The target was 3-oxoadipate enol-lactonase from Pseudoduganella, an enzyme involved in the bacterial breakdown of aromatic compounds. The site lay in its C-terminal portion, where a β-strand and the neighbouring helices and loops presented a mixture of charged, polar and hydrophobic groups.

Target sequence: MPVVHLDGVAIHFETAGDRRRPCLLLSNSLGTDLSMWDAQTDALASAYFVVRYDTRGHGRSSSPPGPYTVAQLGGDALALLDHLDIERAHVCGLSMGGVTAQWLAVHAPHRVLKLVLANTAARVGTRDGWMDRAASVRSGGLDAIAESSASRWFTAGWAAANAAIAARMADKLRRQDAEGYAACCEALAVADLRGDTTRIAAPTLVIAGRHDPVTTVADGEALCSAIGQSQLAVLEASHISNVEDPASFSAVLRKFLTQRKL

Starting binder, a nanobody of 122 residues: QVQLVESGGGMVQPGGSLRLSCAASGFTFSDYIMSWVRRAPGKGPEWVSTITSIGNIPYYADSVKGRFTISRDNAKNTLYLQMNSLKPEDTALYYCARKEIIYGPEPGEDHWGQGTQVTVSS

Structure prediction before any mutation:
């Protein structure tokens, strides 16, 4: 089981595909583990060296004391690439992972080939909303957040038709480390990249979910407006669009990664 | 058919000003995010500025921030770029671009005009 030991944190990761091919780094949504990317790994490992990891405080990664920052989340990704001896990668992040990916594109642009920002924004949620969630999780654990996850993450029709998948993802959230989850909430509470997104020079694909109540199509349009070399795709899905519509997500991702520079 | 026609380029001395216009036709202009992109001699495209569909939020590349102002008049189907304090490094062919949004699994390709030449030299 691959784990990289970094300055004060152990990061669990998995790789798939031929090491000699271009790297695709996948960064997770809050409350998930690297298995959220199973469909994309299966679809893309024949053409890319796919690297996915558990965010600090999640999955099989360690949970150092918080609060966390987006700079720490981005630094973990950089240290993982350094450990694997990968100078530059395509970076795809969803939601919290999209904030991490933006941070990388702004603060470590020489490490980023192409950027994919899925179901995310330059600022996700509100300070008070995230601080309230952090406090709630610390006092009461993750059961309530996990019980409501299907309605935040998926369209109602899809969740009903795919109840076993939705239940497994809710169960994975329920089993996260509550302190690690709360520390990531605190990172999102102070994260604001709206002043920085115009500095993103990497070719960028923005993916939005039409029915996403957390990060809207308008949030995706704002990213696309601020990032000079960018394209927007809107999928018939909610917040975790790569799980809800894996065929469309993987197809638009593959199409974008194979395009020649604009 | 989508048409974007740029005008207002020309030769100007350093420190001077120009105002570019882009006349749009063949689509509902007010539905689209619009951009200016430039190509300096021997270089690839460089993004300059973007404005939201209703015109309320502009974005600028760091190299032009504070000197250039993007605006649009949706009633006239026209995009503008006011360029002040021009420098020799602003010399380029300037293009108007419509950002394409496609609801589905493929991203759209932007539509570009033919460009208007801006030359800043002493």
């Amino acid at each position: 089981m691959p784990v990289v030991h970094l300055d004060g944190v152990a990061i669990h990761f998995e790789t798939a595909g031929d090491r000699r091919r271009p790297c695709l780094l996948l960064s997770n949504s809050l409350g998930t583990d690297l298995s959220m990317w199973d469909a994309q790994t299966d679809a893309l490992a024949s053409a890319y060296f796919v690297v996915r990891y558990d965010t600090r405080g999640h999955g099989r990664s360690s949970s150092p004391p918080g609060p966390y920052t987006v700079a720490q989340l981005g630094g973990d990704a950089l240290a993982l690439l350094d450990h694997l001896d990968i100078e530059r990668a395509h970076v795809c992040g969803l939601s919290m992972g999209g904030v991490t990916a933006q941070w990388l594109a702004v603060h470590a642009p020489h490490r980023v080939l192409k950027l994919v920002l899925a179901n995310t924004a330059a600022r996700v949620g509100t300070r008070d909303g995230w601080m309230d969630r952090a406090a709630s999780v610390r006092s009461g654990g993750l059961d309530a957040i996990a019980e409501s996850s299907a309605s935040r993450w998926f369209t109602a029709g899809w969740a009903a038709a795919n109840a076993a998948i939705a239940a497994r993802m809710a169960d994975k959230l329920r089993r996260q480390d509550a302190e690690g989850y709360a520390a990531c909430c605190e990172a999102l509470a102070v994260a604001d990249l709206r002043g920085d997104t115009t500095r993103i020079a990497a070719p960028t694909l923005v993916i939005a979910g039409r029915h996403d109540p957390v990060t809207t199509v308008a949030d995706g349009e704002a990213l696309c407006s601020a990032i000079g070399q960018s394209q927007l795709a809107v999928l018939e899905a909610s917040h975790i669009s790569n799980v809800e519509d894996p065929a469309s997500f993987s197809a638009v991702l593959r199409k974008f990664l194979t395009q020649r520079k604009l | 058919q989508v048409q974007l026609v740029e005008s207002g380029g020309g030769m100007v001395q350093p420190g001077g000003s120009l105002r570019l216009s882009c006349a749009a036709s063949g689509f509902t202009f007010s539905d689209y995010i619009m951009s200016w992109v430039r190509r300096a001699p021997g270089k690839g495209p460089e993004w300059v500025s973007t404005i939201t569909s209703i015109g309320n939020i502009p974005y600028y590349a760091d190299s032009v921030k504070g000197r250039f102002t993007i605006s649009r008049d949706n009633a006239k189907n026209t995009l503008y770029l006011q360029m002040n304090s021009l420098k020799p490094e602003d010399t380029a062919l300037y293009y108007c671009a419509r950002k394409e949004i496609i609801y589905g699994p493929e991203p759209g390709e932007d539509h570009w005009g033919q460009g208007t030449q801006v030359t800043v030299s002493s």

Residues were numbered sequentially along each chain. All structures and outcomes came from computation, and none was measured experimentally. In the starting model, the binder's CDR3 ran along target residues Ser230 to Val234, while its Trp47, Thr50 and Tyr59 covered a patch around target Thr198 and Ser225. Each round edited the best design so far, the parent, and was compared with it.

In round 1, P58A and Y103I were predicted to impair binding, and the parent was retained. Binder Pro58 in CDR2 had made no stable contact, whereas Tyr103 in CDR3 had rested against target Arg210 and Val234. Isoleucine may have covered that surface less well than an aromatic ring, but the variant could not be placed reliably.

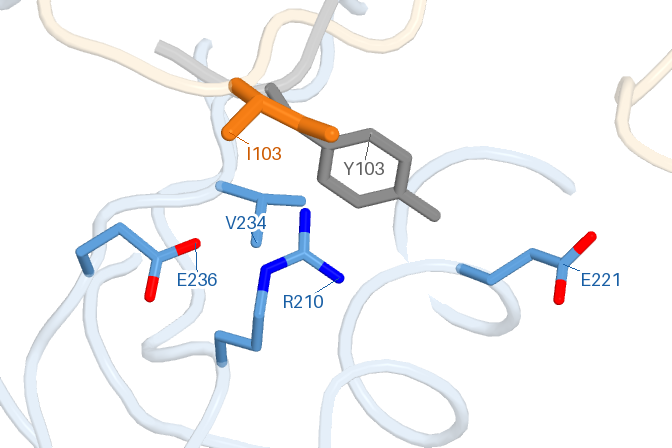
Y103I is shown with target Arg210, Glu221, Val234 and Glu236, with the old side chain in gray, the new in orange and target residues in blue. Dashes in these pictures mark polar contacts in a single prediction; a bond that most other predictions lack is treated as absent in the text.

Round 2 combined I33L and G108H, which underperformed in silico and were discarded. Binder Ile33 in CDR1 had only grazed target Glu221 and Ser225, while the backbone of Gly108 in CDR3 had hydrogen-bonded to target Gln231. The variant's binding mode was uncertain, although a histidine could plausibly have crowded this close backbone approach.

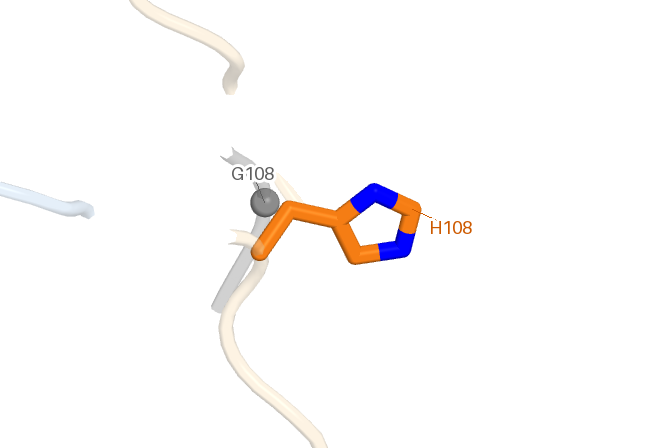
G108H is shown, with no target residue near enough to be drawn.

With T52S and S53R in round 3, predicted affinity increased, and the variant became the parent. In CDR2, Ser52 gave up the threonine's marginal contact with target Ser225, while Arg53 formed a salt bridge with target Glu221, where serine had made no lasting contact. The long, cationic side chain probably supplied the gain, though the edits were not tested separately.

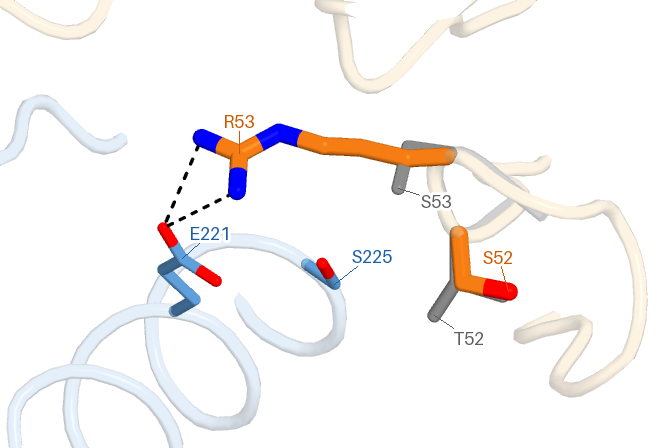
S53R and T52S are shown with target Glu221 and Ser225.

Round 4 introduced R53S and E100A, which were predicted to diminish binding greatly and were rejected. Binder Arg53 had paired with target Glu221, and Glu100 in CDR3 had lightly touched target Leu232. No dependable model of the complex emerged. Removing the salt bridge was a likely cause, but Glu100 may also have supported the loop's shape.

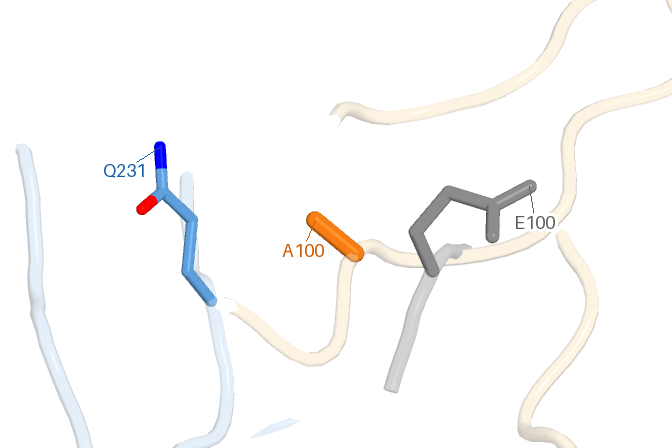
E100A is shown with target Gln231.

In round 5, K99T and P107H made the modelled interaction much weaker, leaving the parent in place. Binder Lys99 in CDR3 had lain against target Cys224 and hydrogen-bonded to the backbone of Gly228 and Ser230, as well as to the Ser230 side chain. Binder Pro107 had contacted target Gln231 and Val252. The variant's placement was unresolved, but threonine was presumably too short to stand in for lysine.

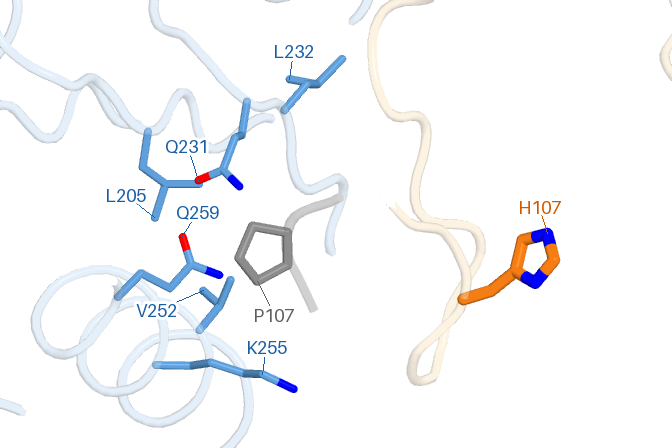
P107H is shown with target Leu205, Gln231, Leu232, Val252, Lys255 and Gln259.

Round 6 tested K99A and Y103A, and predicted affinity fell steeply, so neither was kept. In the parent, binder Lys99 had hydrogen-bonded to target Gly228 and Ser230, while Tyr103 had packed against target Val217 and Val234 and hydrogen-bonded to Glu221. Alanine offers neither the reach nor the polar groups for these contacts, which may explain why no convincing complex was obtained.

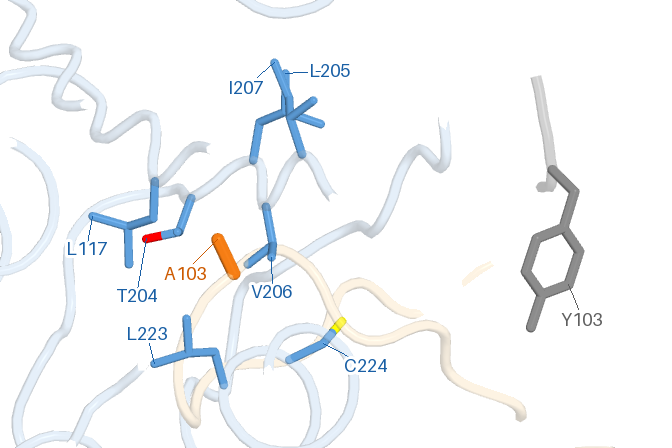
Y103A is shown with target residues including Leu205, Ile207, Leu223 and Cys224.

In round 7, I102T and P107I were predicted to boost binding greatly, and both were carried forward. Binder Ile102 had merely brushed target Leu232 to Val234, whereas Thr102 formed backbone-to-backbone hydrogen bonds with Leu232 and Val234, as paired β-strands do. At binder position 107, proline had met target Gln231 and Val252, while isoleucine lay against Val252, Lys255 and Phe256. Better strand pairing and fuller hydrophobic packing apparently outweighed the loss of the hydrogen bond between binder Tyr103 and target Glu221.

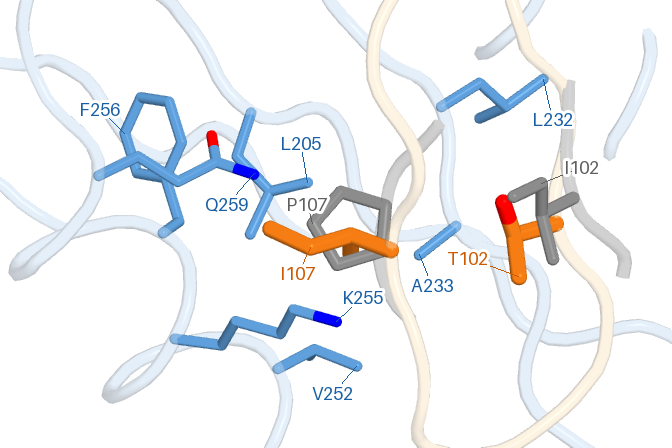
P107I and I102T are shown with target residues including Leu232, Ala233, Val252, Lys255 and Phe256.

The round 8 variant, T102L with D110N, underperformed in silico and was set aside. Binder Leu102 kept the backbone bonds to target Leu232 and Val234, and Asn110, like the aspartate, scarcely reached target Ser230. Hydrogen bonds were even added, from binder Lys99 to the backbone of target Ile227 and from the backbone of binder Pro105 to target Lys255. The contacts therefore did not explain the decline.

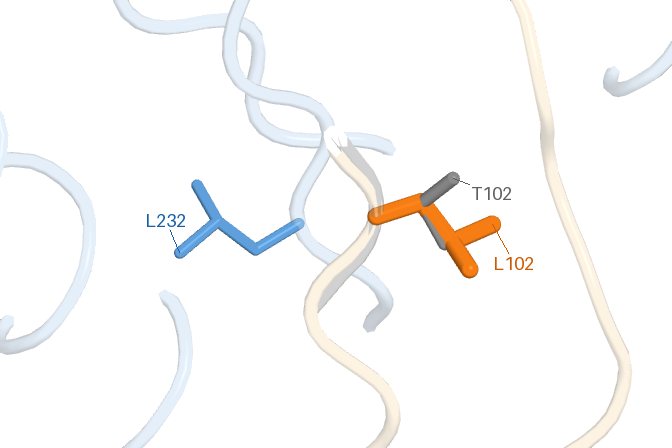
T102L is shown with target Leu232.

With Y103I and P105Q in round 9, predicted affinity decreased, and the parent stood. Binder Pro105 had rested on target Ser248; glutamine kept that contact and added a hydrogen bond to it, packing with Ala251 and a backbone bond to Lys255. However, binder Ile103 only skimmed target Arg210 and Val234, where tyrosine had packed against the valine, and binder Gly104 lost its backbone bond to Val234. The looser fit along the strand seemed to cost more than the new contacts returned.

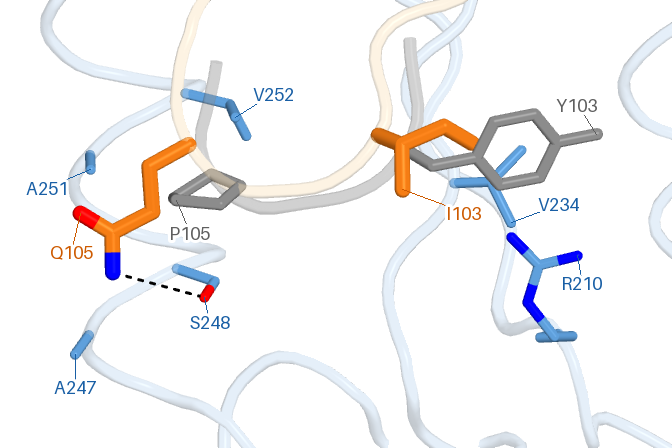
P105Q and Y103I are shown with target residues including Arg210, Val234, Ser248 and Ala251.

Round 10 made the single edit G104Y, which was predicted to impair binding severely and was dropped. The tyrosine preserved the backbone bond to target Val234 and packed against target Ser248, but binder Pro105 lost its own contact with that serine. Also lost were the salt bridge from binder Glu106 to target Lys255 and the packing of binder Ile33 against target Glu221. The bulky ring had probably displaced the loop and shifted the binder.

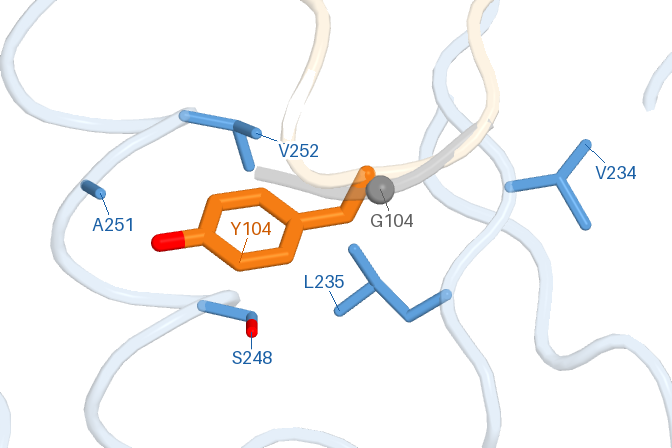
G104Y is shown with target Val234, Leu235, Ser248, Ala251 and Val252.

In round 11, R53S and I107P left the modelled interaction far weaker and were not adopted. These reversions removed the arginine that had paired with target Glu221 and the isoleucine that had covered target Val252, Lys255 and Phe256. The variant had no reliable binding mode. The result suggested that at least one of these side chains mattered, since binder Ser52 and Thr102 were still present.

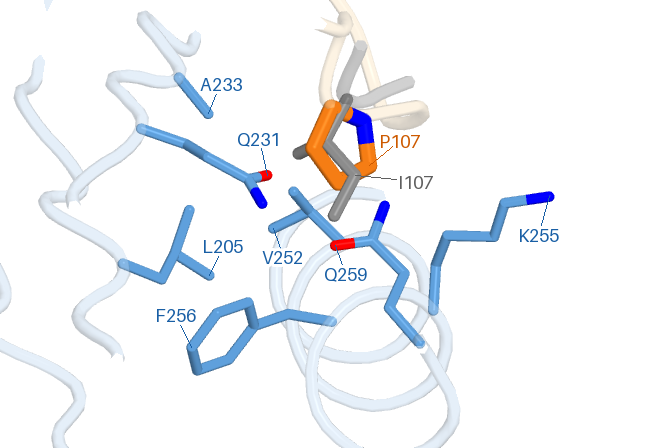
I107P is shown with target residues including Leu205, Val252, Lys255 and Phe256.

Round 12 made the single edit G55D, which was predicted to improve binding and entered the parent. Neither glycine nor aspartate at this CDR2 position made a persistent contact with the target. The backbone of binder Pro105 gained a hydrogen bond to target Lys255, but that bond had also appeared in rejected variants, so the cause remained unclear.

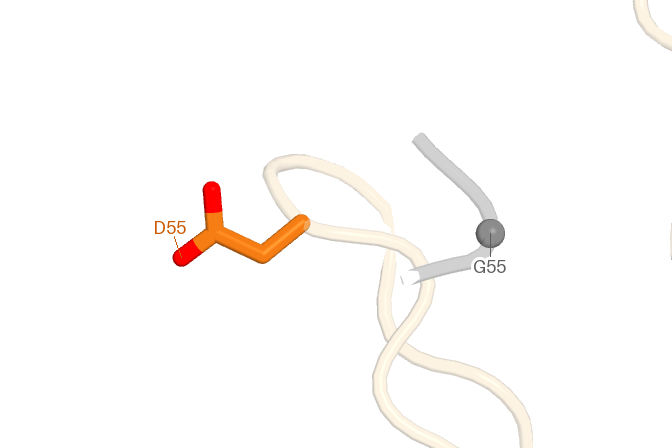
G55D is shown, with no target residue close enough to appear.

In round 13, the variant carrying E106R and D110I outperformed the parent in silico and replaced it. Binder Arg106 gave up the glutamate's salt bridge with target Lys255 and made only glancing contacts with Leu232, Ala233 and Val252. Binder Ile110 packed against target Gln231 and Leu262, where aspartate had just grazed Ser230. Binder Ile107 also reached target Leu205, and Lys99 exchanged its packing on target Cys224 for hydrogen bonds to the backbone of Cys224 and Ile227. The added nonpolar contact may have helped offset the loss of the salt bridge and of the backbone bonds from binder Thr102 and Pro105 to target Leu232 and Lys255, respectively.

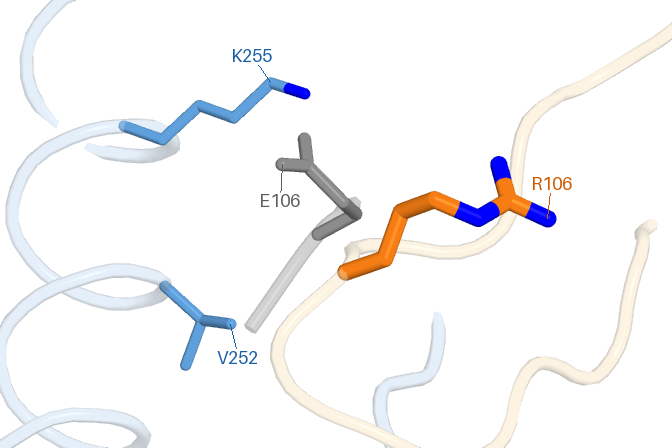
E106R is shown with target Val252 and Lys255.

Round 14 combined R106S and G108M, and predicted affinity decreased sharply, so the parent was kept. Binder Ser106 retained only a faint contact with target Val252. Binder Gly108 had hydrogen-bonded through its backbone to target Gln231 and Leu232, whereas Met108 bonded to Gln259 instead. Binder Glu100 and Thr102 gained backbone bonds to target Leu232, and framework Pro45 met target Leu262. Against this, binder Lys99 lost its bond to the backbone of target Ser230, and Ile101 and Ile107 lost their packing on target Glu221 and Leu205, respectively. Accommodating methionine had probably forced CDR3 into a less favorable arrangement.

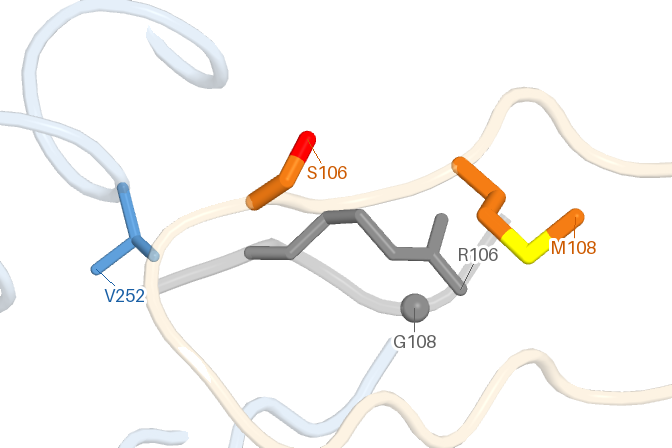
G108M and R106S are shown with target Val252.

The best design overall was that of round 13, which carried T52S, S53R, G55D, I102T, E106R, P107I and D110I. It far outperformed the starting nanobody in silico, and its interface was predicted with confidence.

Final sequence: QVQLVESGGGMVQPGGSLRLSCAASGFTFSDYIMSWVRRAPGKGPEWVSTISRIDNIPYYADSVKGRFTISRDNAKNTLYLQMNSLKPEDTALYYCARKEITYGPRIGEIHWGQGTQVTVSS

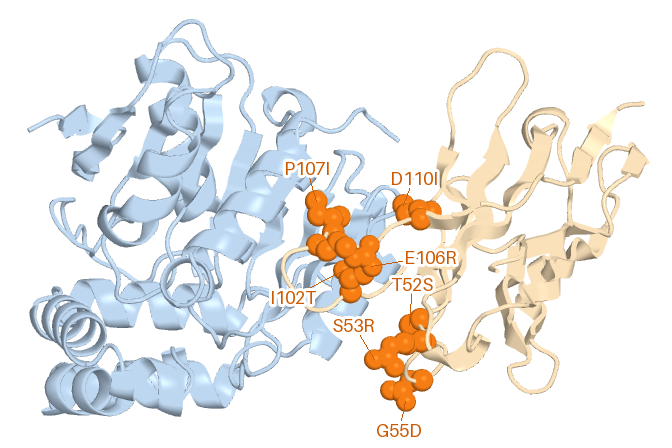
The whole final complex is shown with the target in pale blue, the binder in pale orange and the side chains that differ from the start as orange spheres.

Overall, the predictions favored a binder whose CDR3 backbone paired with the target strand, through Thr102 and Gly104 at target Val234 and through Gly108 at target Gln231 and Leu232. Around this pairing, they favored an aromatic residue at binder position 103, against target Arg210 and Val234, and branched hydrophobic residues at 107, against target Leu205, Val252 and Phe256, and at 110, against target Gln231 and Leu262. Long cationic side chains suited binder position 53, opposite target Glu221, and position 99, among the target's backbone carbonyls from Cys224 to Ser230. Binder Trp47 and Tyr59 supplied aromatic packing around target Thr198, and Asp62 paired with target Arg199, although these were never varied. Aspartate was preferred at binder position 55 without an evident contact. The predictions argued against bulk at binder Gly104 and, on the less direct evidence of paired edits, against enlarging Gly108 or shortening Arg53, Lys99 or Tyr103.